# An antibody Fv against a clostridial Lrp/AsnC regulator

The target was a transcriptional regulator of the Lrp/AsnC family from Clostridia, or possibly one domain of it. The site spanned parts of two helices, the neighbouring strands and loops, and the N-terminus. All structures and binding outcomes here came from computation, and none was measured.

Target sequence: MASRAYLLIKVSDTLDKDAFIEAVSELEKKFEVDFVDPVVGKYDLVVMIETSGSIDELARSIENLSWITKVEVLKFVALQDKRCLSLYDIESLLGGA

Starting Fv: VH: QVQLVQSGAEVKKPGSSVKVSCKASGGTSIKYMDSWVRQAPGQGLEWMGSILSYKDFENYAQKFQGRVTITADESTSTAYMELSSLRSEDTAVYYCARSDRSGENHWGQGTLVTVSS VL: DIQMTQSPSSVSASVGDRVTITCRASQGVYGYLNWYQQKPGKAPKLLIYAASNLASGVPSRFSGSGSGTDFTLTISSLQPEDFATYYCQQFETTLTFGQGTKVEIK

Structure prediction before any mutation:
């Protein structure tokens, strides 16, 4: 059974452009990583992972990379169990279209 | 229900190359890793390299860097491992193995490669 | 490459005994560790993935524990069919196997 999470990552301020590109490539090579998106804001990267192992242990492994200063884990919540959502409820979430 | 079937045993001369195939059937996952592992007679398991099929990334053990090439042909669902500049120490059973993200792990039956003069 | 050292190299034990096999990594692998069983003439079989998760169809007498650099495979009550060689394998940065531990039924 595979579990999914987003990882919110801050990187070292010492990375130049070439080092940053290489760092992103290093994450993209991991078997469990679906994508790595550079972002602007409180964090520098958003990474999605999927693993049958421990999300928290994978996150710790990633946090130990020398160019990473922080990893925050956001685990997925399955909304499929809400099969009772009506079309009206869905349209309300989408602004009544 | 993934099944991995490898090509047959080979006898090779020193200095030549060998290419072992591994055909997969019965799987539904597209996010998987194919690995090549060898075992010399009476010895332990030795990882040679892996390919991440969904990303076209290869990773090789340092010992084999420059002598091994791992490739895949998606149209035939077949992975290949080619080892060049063969020596007697390369006599071993060569396995392919596939792991997916659900925790499934499957191995081929092994391919004996004998290197002798 | 990360070096994996297994201990002991072999063990001779009786049916019903508790058997413990250890695996030490040269640097931290944070639960990225598998255990395999291999019987003579056969391909390896996955027993434990990600340090502690039992693979499908594996008897509950097998368990794995550990984190960082030190990992343990335990067979709580050894059975005659458990005669095999056991390998740990890390996949933190590359994939490397321990040298193996041969378990013999006495």
């Amino acid at each position: 059974m595979a579990s999914r999470a987003y990882l919110l990552i801050k990187v070292s301020d010492t990375l130049d452009k070439d080092a940053f590109i290489e760092a992103v490539s290093e994450l993209e090579k991991k078997f469990e990583v679906d994508f790595v998106d550079p972002v602007v804001g409180k964090y520098d990267l958003v990474v999605m992972i999927e693993t049958s192992g421990s999300i928290d242990e994978l996150a710790r492994s990633i946090e130990n990379l020398s160019w990473i200063t922080k990893v925050e884990v956001l685990k997925f919540v399955a909304l499929q169990d809400k099969r009772c959502l009506s079309l009206y409820d869905i349209e309300s979430l989408l602004g009544g279209a | 229900q993934v099944q991995l079937v490898q090509s047959g045993a080979e006898v090779k001369k020193p200095g030549s190359s060998v290419k072992v195939s591994c055909k997969a059937s019965g799987g539904t996952s597209i996010k998987y890793m194919d690995s090549w592992v060898r075992q010399a007679p009476g010895q332990g398991l030795e990882w040679m390299g892996s390919i991440l099929s969904y990303k076209d990334f290869e990773n090789y053990a340092q010992k084999f860097q420059g002598r091994v090439t791992i490739t895949a042909d998606e149209s035939t669902s077949t992975a290949y491992m080619e080892l060049s500049s063969l020596r007697s120490e390369d006599t071993a059973v060569y396995y392919c193995a596939r792991s997916d993200r659900s925790g499934e792990n499957h191995w081929g039956q092994g391919t004996l490669v004998t290197v002798s003069s | 490459d990360i070096q994996m050292t297994q201990s002991p190299s072999s063990v001779s034990a009786s049916v019903g005994d508790r058997v413990t096999i250890t695996c030490r990594a040269s640097q931290g692998v944070y639960g990225y560790l598998n255990w395999y069983q291999q019987k003579p003439g056969k391909a390896p079989k996955l027993l434990i993935y990600a340090a502690s998760n039992l693979a499908s169809g594996v008897p509950s007498r097998f368990s794995g524990s550990g984190s960082g650099t030190d990992f343990t495979l335990t067979i709580s009550s050894l059975q005659p069919e458990d005669f095999a060689t056991y390998y740990c394998q890390q996949f933190e940065t590359t994939l490397t196997f321990g040298q193996g531990t041969k378990v013999e039924i006495k």

Numbering is sequential along each chain and follows no antibody scheme. Binder residues carry the prefix VH or VL, and residues without a prefix belong to the target.

In the starting model, VH M33, VH L52, VH Y54 and VH R101 gathered around the target's loop residue F31. VH K31 formed a salt bridge with D34, VH R101 paired with D34 and E50, and VH K55 hydrogen-bonded to the backbone near F31. VL lay against the helix carrying L58, S61 and N64. Each trial was built on the best design so far, called the reference, and compared with it.

## The helix face and CDR-H3

Trial 1 made VL Y30E/Y32N in CDR-L1. VL Y30 had rested on S61 and N64, with a hydrogen bond to N64, and VL Y32 had lain against L58. Predicted association was strongly disfavored relative to the reference, so the starting design stayed. The model could not place the variant with confidence, leaving no new contacts to interpret. Replacing both rings with smaller polar groups plausibly removed much of the surface that covered the helix.

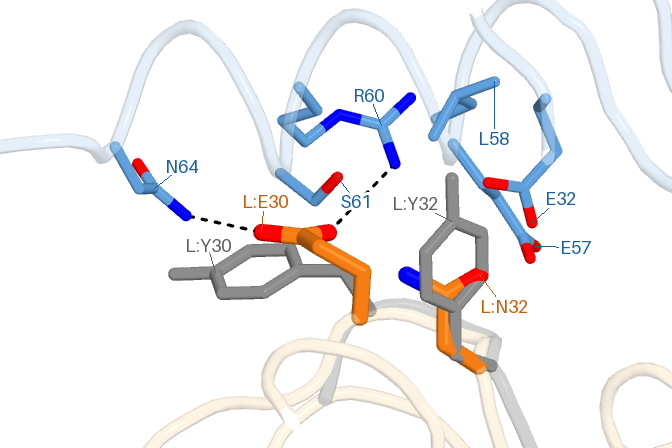
VL Y30E/Y32N beside target E57, L58, R60, S61 and N64, with old side chains in gray, new ones in orange and target residues in blue. Each close-up shows one of several predicted models, with close polar atoms joined by dashes; a bond that most other predictions lack is treated as absent in the text.

Trial 2 combined VH S99T with VL Y32F. VH S99, in CDR-H3, had only grazed F31, while VL Y32 packed against L58. Predicted affinity increased, and the variant became the reference. VH T99 remained marginal to F31, but VL F32 now lay across E57, L58 and S61. The gain came although hydrogen bonds from VH R101 to V33 and from VL E92 to S61 dropped out, as did VL Y30's packing on N64. A ring without a hydroxyl may have settled better beside the leucine, though neither substitution was tested alone.

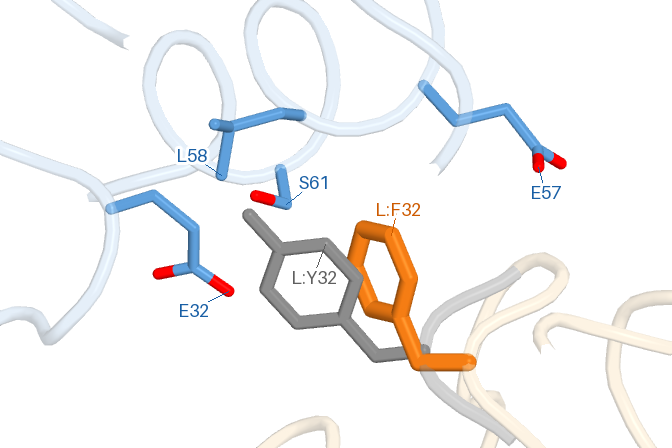
VL Y32F with target E32, E57, L58 and S61.

Trial 3 introduced VH D100T and VL L95I. VH D100 had been at the fringe of F31, and VL L95, in CDR-L3, had no lasting contact with the target. Per the model, binding moved upward, and both substitutions were carried forward. Neither new residue added a contact, so the interface offered no direct explanation. Removing a negative charge near a site containing E32, D34 and E50 was one possible contribution.

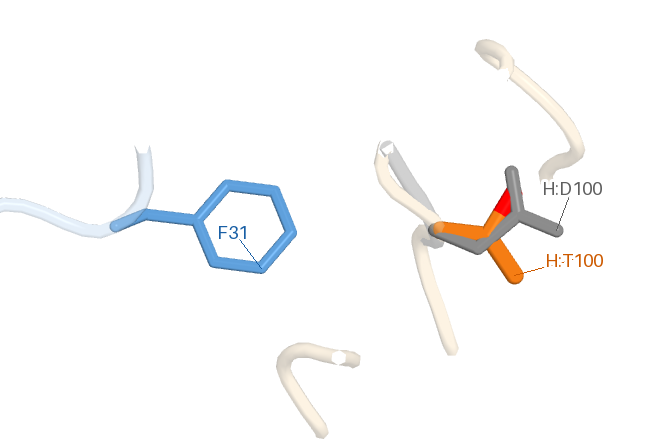
VH D100T with target F31.

Trial 4 tested VL Y30L alone. In this reference the tyrosine stretched along E57, R60 and S61 and hydrogen-bonded to N64. Predicted affinity stood far below that of the reference, and the tyrosine stayed. The leucine kept only the contact with S61. Hydrophobicity alone was evidently not enough: this polar helix face seemed to suit a broad ring with a hydroxyl at its tip.

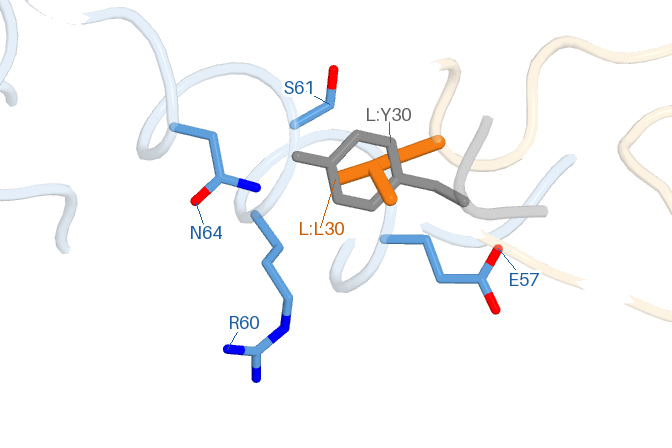
VL Y30L with target E57, R60, S61 and N64.

Trial 5 made VH T99I/R101K. VH T99 had brushed F31. VH R101 had packed against F31, E32 and E50, formed salt bridges with D34 and E50, and hydrogen-bonded to the backbone of F31, V33 and S52. Association was heavily disfavored in the prediction, and the pair was dropped.

VH I99 now packed on F31. VH K101 kept the D34 salt bridge and backbone bonding to F31 and added a bond to the E50 backbone, but it lost E32, V33, S52 and the E50 salt bridge, which passed to VH K31. VL also gave up contacts with S52, R60 and S61. A lysine's single amino group probably could not replace arginine's flat, multi-donor guanidinium, although the isoleucine may have shared the blame.

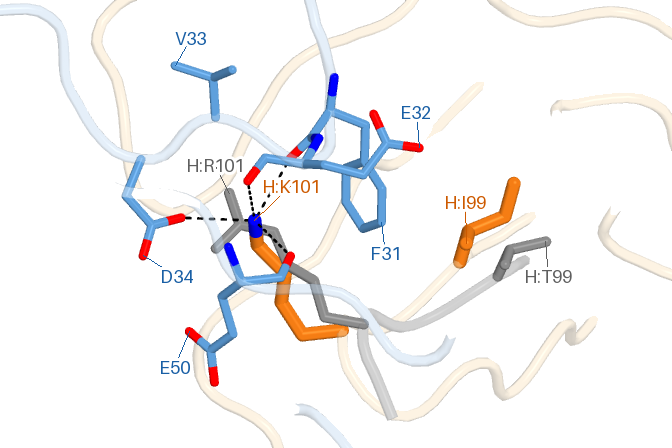
VH T99I/R101K with target F31, E32, V33, D34 and E50.

Trial 6 paired VH Y32R with VH S102K. VH Y32, in CDR-H1, had made only glancing contact with F31, and VH S102 had shared a main-chain hydrogen bond with M1. Modelled affinity decreased, and the reference was retained. VH R32 stayed peripheral, while VH K102 lost the bond and merely skimmed M1, A2 and S52. Neither new charge found an acidic partner, which suggested that positive charge needed precise placement to help.

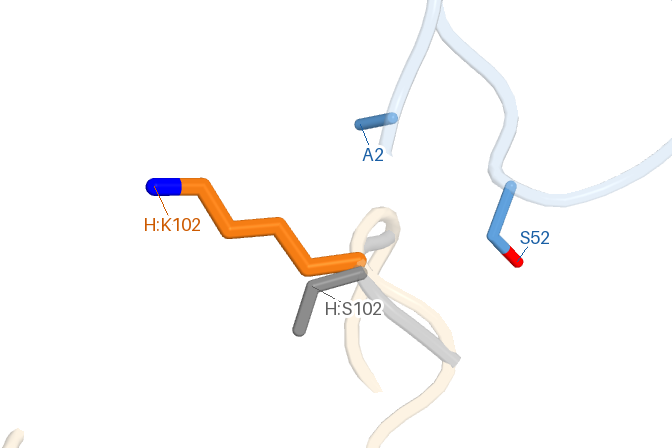
VH S102K with target A2 and S52.

## Around the F31 loop

Trial 7 combined VH L52A with VL V29I. VH L52, in CDR-H2, had packed against F31, and VL V29 had no persistent target contact. Per the model, binding moved sharply downward, and neither substitution was kept. VH A52 hardly reached F31, and VL I29 still made no contact. VH Y54 picked up packing on F31, but this apparently did not compensate. Lost hydrophobic cover on the target's ring was the likeliest cause, though an indirect effect on CDR-L1 remained possible.

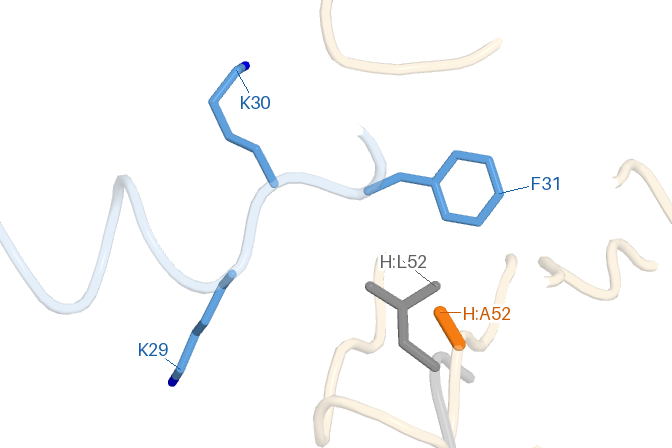
VH L52A with target K29, K30 and F31.

Trial 8 made VH L52G/T99V, changing the leucine that lay against F31 and the threonine at that ring's edge. Expected affinity stood well beneath that of the reference, which was unchanged. No reliable pose emerged. Glycine removes the side chain and loosens the backbone, so the result fitted a need for bulk at VH 52. The valine could not be cleared, however, since both variants that replaced VH T99 with a nonpolar residue had fared badly.

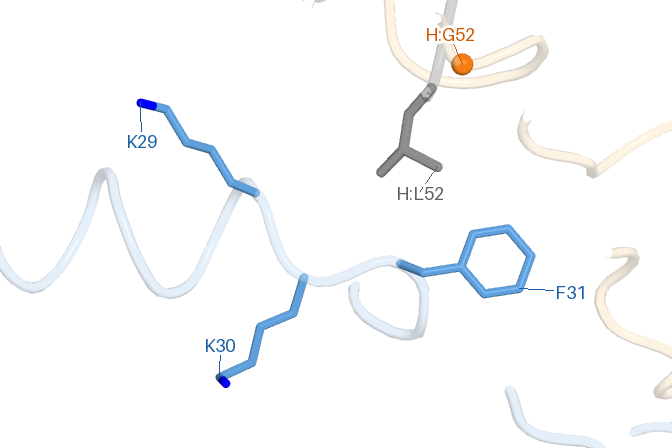
VH L52G with target K29, K30 and F31.

Trial 9 introduced VH F57Y and VL G31D. VH F57, in CDR-H2, had rested on K29, and VL G31, in CDR-L1, had scarcely met E57. Predicted association was favored over the reference, and this design took its place. VH Y57 kept the K29 contact. VL D31 packed against E57 and hydrogen-bonded to it through the backbone, despite bringing like charges together. The added contact may have outweighed the repulsion, but the tyrosine could also have contributed.

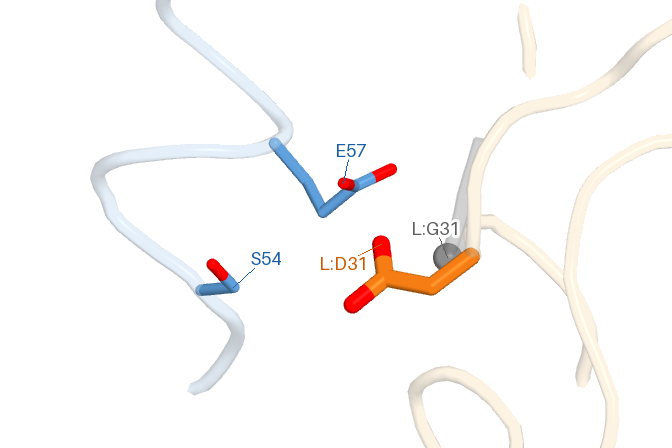
VL G31D with target S54 and E57.

Trial 10 paired VH L52I with VL E92Y. VH L52 had packed on F31, whereas VL E92, in CDR-L3, no longer held a steady contact. Computed affinity roughly matched the reference, which stayed in place. VH I52 preserved the F31 packing, and VL Y92 only brushed S61. VH R101 traded its backbone hydrogen bond with V33 for one with E50. The new aromatic ring seemed to find too little target surface to matter.

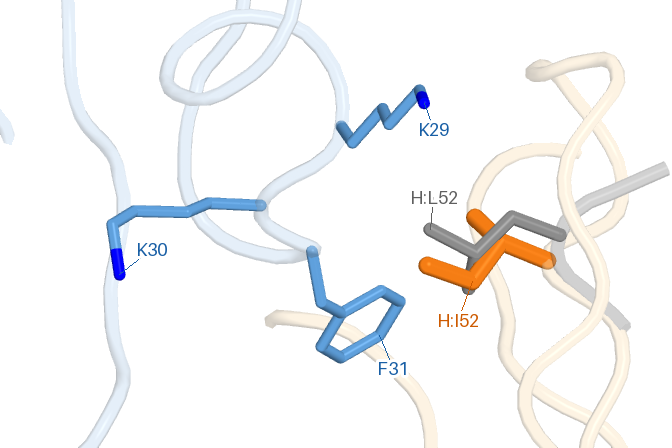
VH L52I with target K29, K30 and F31.

Trial 11 tested VH K55Q alone. This CDR-H2 lysine had hydrogen-bonded to the backbone of E28, K30 and V33, where a helix gave way to the F31 loop. Per the model, binding moved downward, so the lysine was kept. The glutamine retained only the bond to E28. Carbonyls exposed at the end of a helix are good partners for an ammonium group, and a shorter, neutral amide probably could not engage them together.

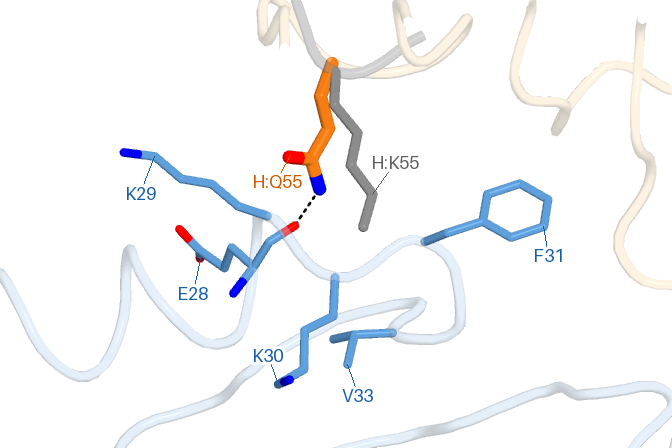
VH K55Q with target E28, K29, K30, F31 and V33.

Trial 12 made VH L52I by itself, again replacing the leucine that covered F31. Predicted affinity stood about level with that of the reference, and the leucine remained. The isoleucine packed on F31, and VH R101 again switched from the V33 backbone to that of E50. The position appeared to tolerate either branching pattern at this size. The result also implied that VL E92Y had done little in trial 10.

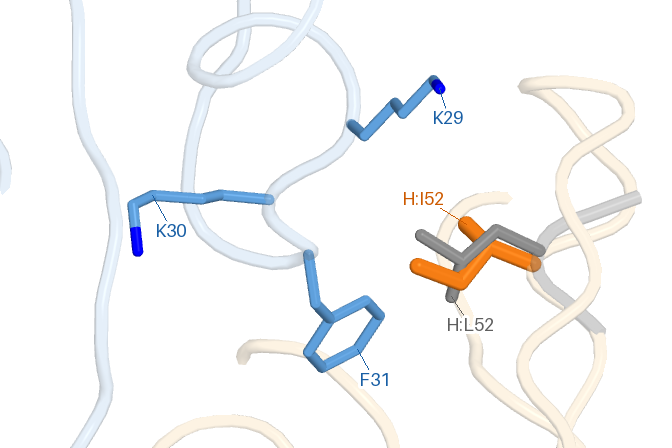
VH L52I on its own, with target K29, K30 and F31.

Trial 13 made VH I30T, at a CDR-H1 position with no stable target contact. The modelled association was favored over the reference, and the threonine was carried forward. It made no contact either, although VH K55 gained packing against K29. The improvement belonged to this single substitution, but the contacts did not establish why. A small shift in the neighbouring loops was one possibility.

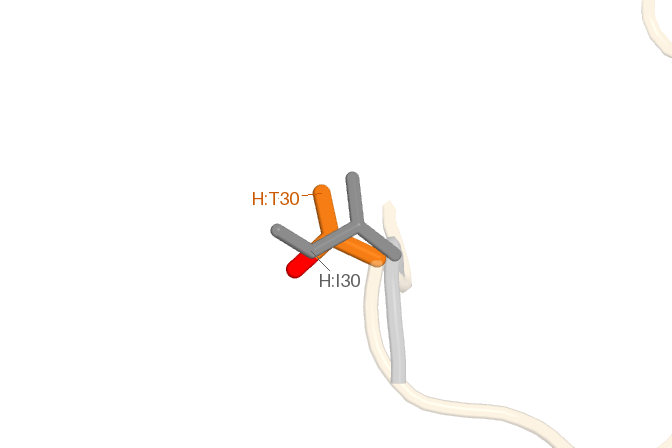
VH I30T, with no target residue near enough to be drawn.

## The VL edge and the VH aromatics

Trial 14 tested VL Y49F, at a framework position that lay against S52. Predicted affinity was about the same as the reference's, and the substitution was not adopted. The phenylalanine kept the S52 contact, while the main-chain bond between VH S102 and M1 disappeared. The ring seemed sufficient here, with little need for its hydroxyl.

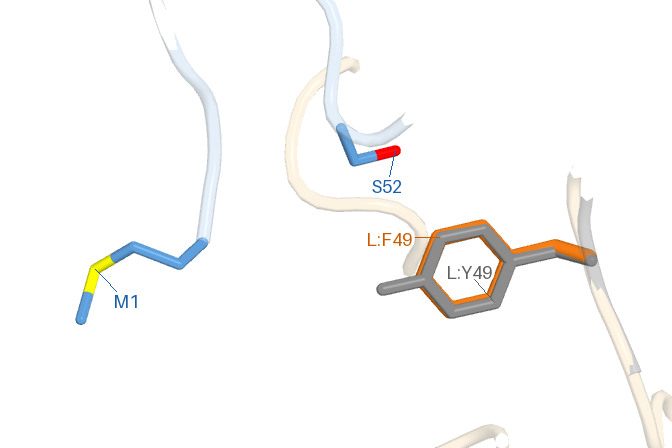
VL Y49F with target M1 and S52.

Trial 15 combined VH T100A with VL Y30D. VH T100 had lightly touched F31, and VL Y30 had packed along R60 and S61 while bonding to N64. Per the model, binding moved steeply downward, and the pair was discarded. VH A100 stayed marginal. VL D30 kept S61 but lost R60 and N64, and it placed another carboxylate near E57. The bonds from VL D31 to E57 and from VH K55 to K30 also went. Given trial 4, loss of the tyrosine was the probable main cause, perhaps aggravated by charge repulsion.

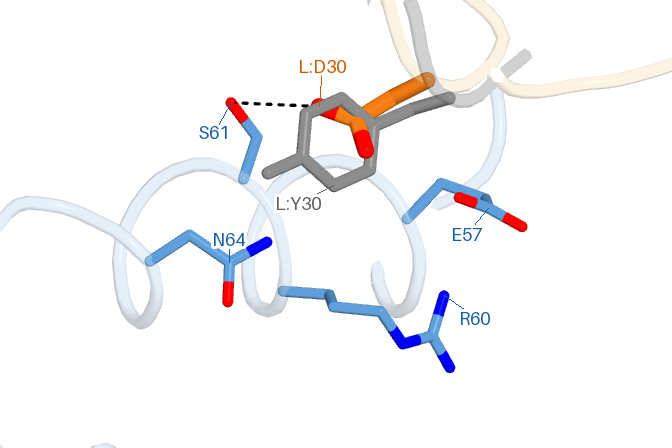
VL Y30D with target E57, R60, S61 and N64.

Trial 16 reversed a charge with VL D31R. The aspartate had packed against E57 and bonded to it through the backbone, with the two acidic groups close together. Computed affinity stood below that of the reference, so the aspartate stayed. The arginine still touched E57 but formed no salt bridge and lost the hydrogen bond, and the VH S102 bond to M1 also vanished. Local fit apparently mattered more here than nominal charge complementarity.

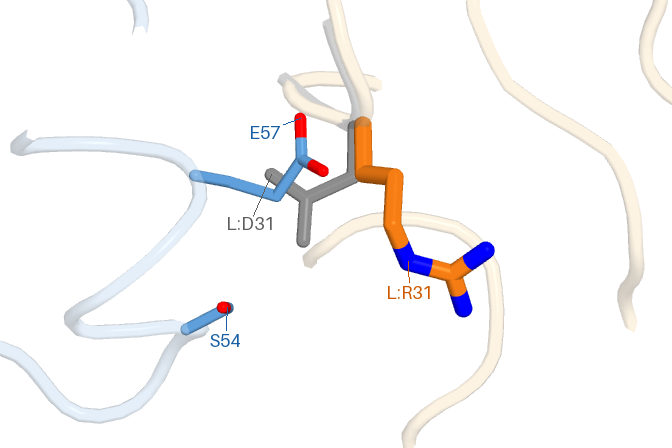
VL D31R with target S54 and E57.

Trial 17 paired VH Y54F with VL Y30K. VH Y54, in CDR-H2, had both packed on F31 and hydrogen-bonded to its backbone, while VL Y30 had contacted R60, S61 and N64. Predicted association was strongly disfavored, and the reference held. VH F54 kept the packing without the bond, and VL K30 only grazed S61. CDR-H3 lost backbone bonds to M1 and S52, and VH K55 lost its packing on K29. Every replacement of VL Y30 had accompanied a large predicted drop, so the value of the VH Y54 hydroxyl remained unresolved.

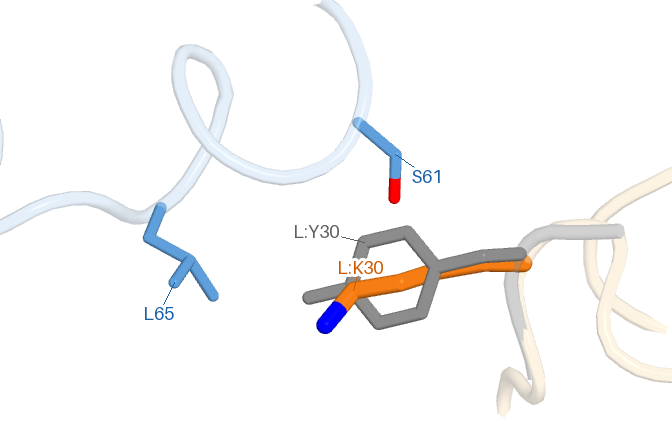
VL Y30K with target S61 and L65, the old binder laid onto the new pose.

Trial 18 made VH Y32L/L52F. VH Y32 had been at the margin of F31, and VH L52 had packed directly against it. Modelled affinity decreased greatly, and neither substitution was retained. VH L32 remained marginal, while VH F52 reached K29 as well as F31. New packing appeared at E28, D34 and N64, but CDR-H3 lost its backbone bonds to M1 and S52, and VH K55 no longer packed on K29. The larger ring may have pushed the binder out of register. Alternatively, VH Y32 may have supported the loops, since both variants that replaced it fell behind.

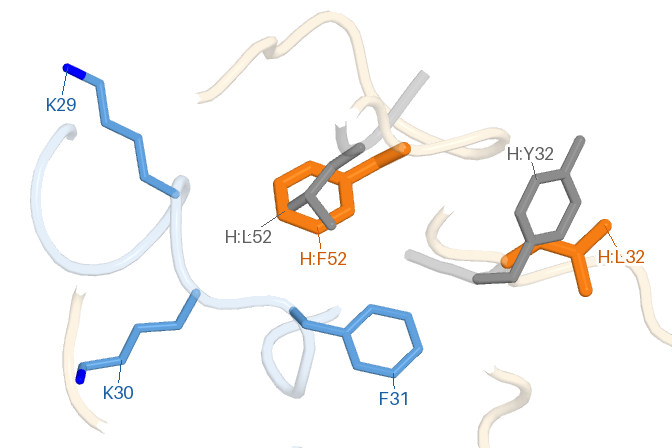
VH Y32L/L52F with target K29, K30 and F31.

## The assembled interface

The best design overall came from trial 13. It carried VH I30T/F57Y/S99T/D100T and VL G31D/Y32F/L95I. Its predicted binding was far better than that of the starting Fv, and its interface was modelled with confidence.

Final Fv: VH: QVQLVQSGAEVKKPGSSVKVSCKASGGTSTKYMDSWVRQAPGQGLEWMGSILSYKDYENYAQKFQGRVTITADESTSTAYMELSSLRSEDTAVYYCARTTRSGENHWGQGTLVTVSS VL: DIQMTQSPSSVSASVGDRVTITCRASQGVYDFLNWYQQKPGKAPKLLIYAASNLASGVPSRFSGSGSGTDFTLTISSLQPEDFATYYCQQFETTITFGQGTKVEIK

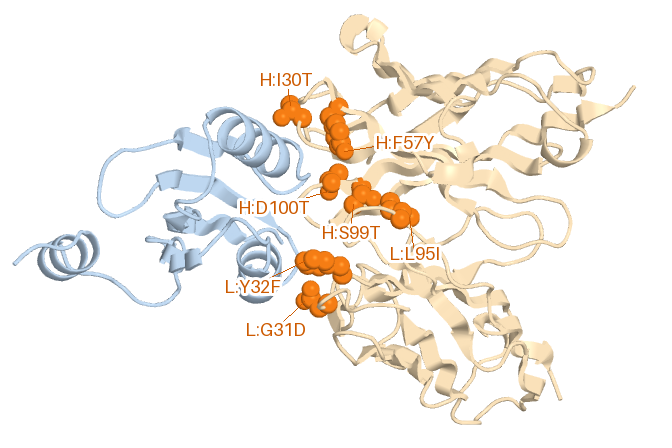
The whole final complex, with the target in pale blue, the binder in pale orange and side chains that differ from the start as orange spheres.

## What the predictions favored

Around the target's F31, the predictions favored a medium-sized aliphatic residue at VH 52, either leucine or isoleucine, alongside VH M33 and VH Y54. The polar surroundings suited lysine at VH 55 for the backbone of E28, K30 and V33, and arginine at VH 101 for D34, E50 and the nearby backbone, although the arginine was never replaced alone. The best design also kept VH K31 paired with D34, VH Y57 against K29, and the backbone of VH S102 and VH G103 bonded to M1 and S52.

On the helix, the clearest preference was tyrosine at VL 30, spanning R60, S61 and N64. Phenylalanine at VL 32 over L58 arrived in a favored pair, and aspartate at VL 31 was preferred to arginine beside E57. Either tyrosine or phenylalanine served at VL 49 against S52. At the periphery, threonine was favored at VH 30 and accompanied predicted gains at VH 99 and VH 100.

The predictions argued against replacing VL Y30 with an aliphatic or charged residue, exchanging VH K55 for glutamine, or adding positive charge merely because acidic residues lay nearby. With less certainty, because the substitutions came in pairs, they also argued against shrinking or enlarging VH 52, putting lysine at VH 101, making VH 99 nonpolar or replacing VH Y32.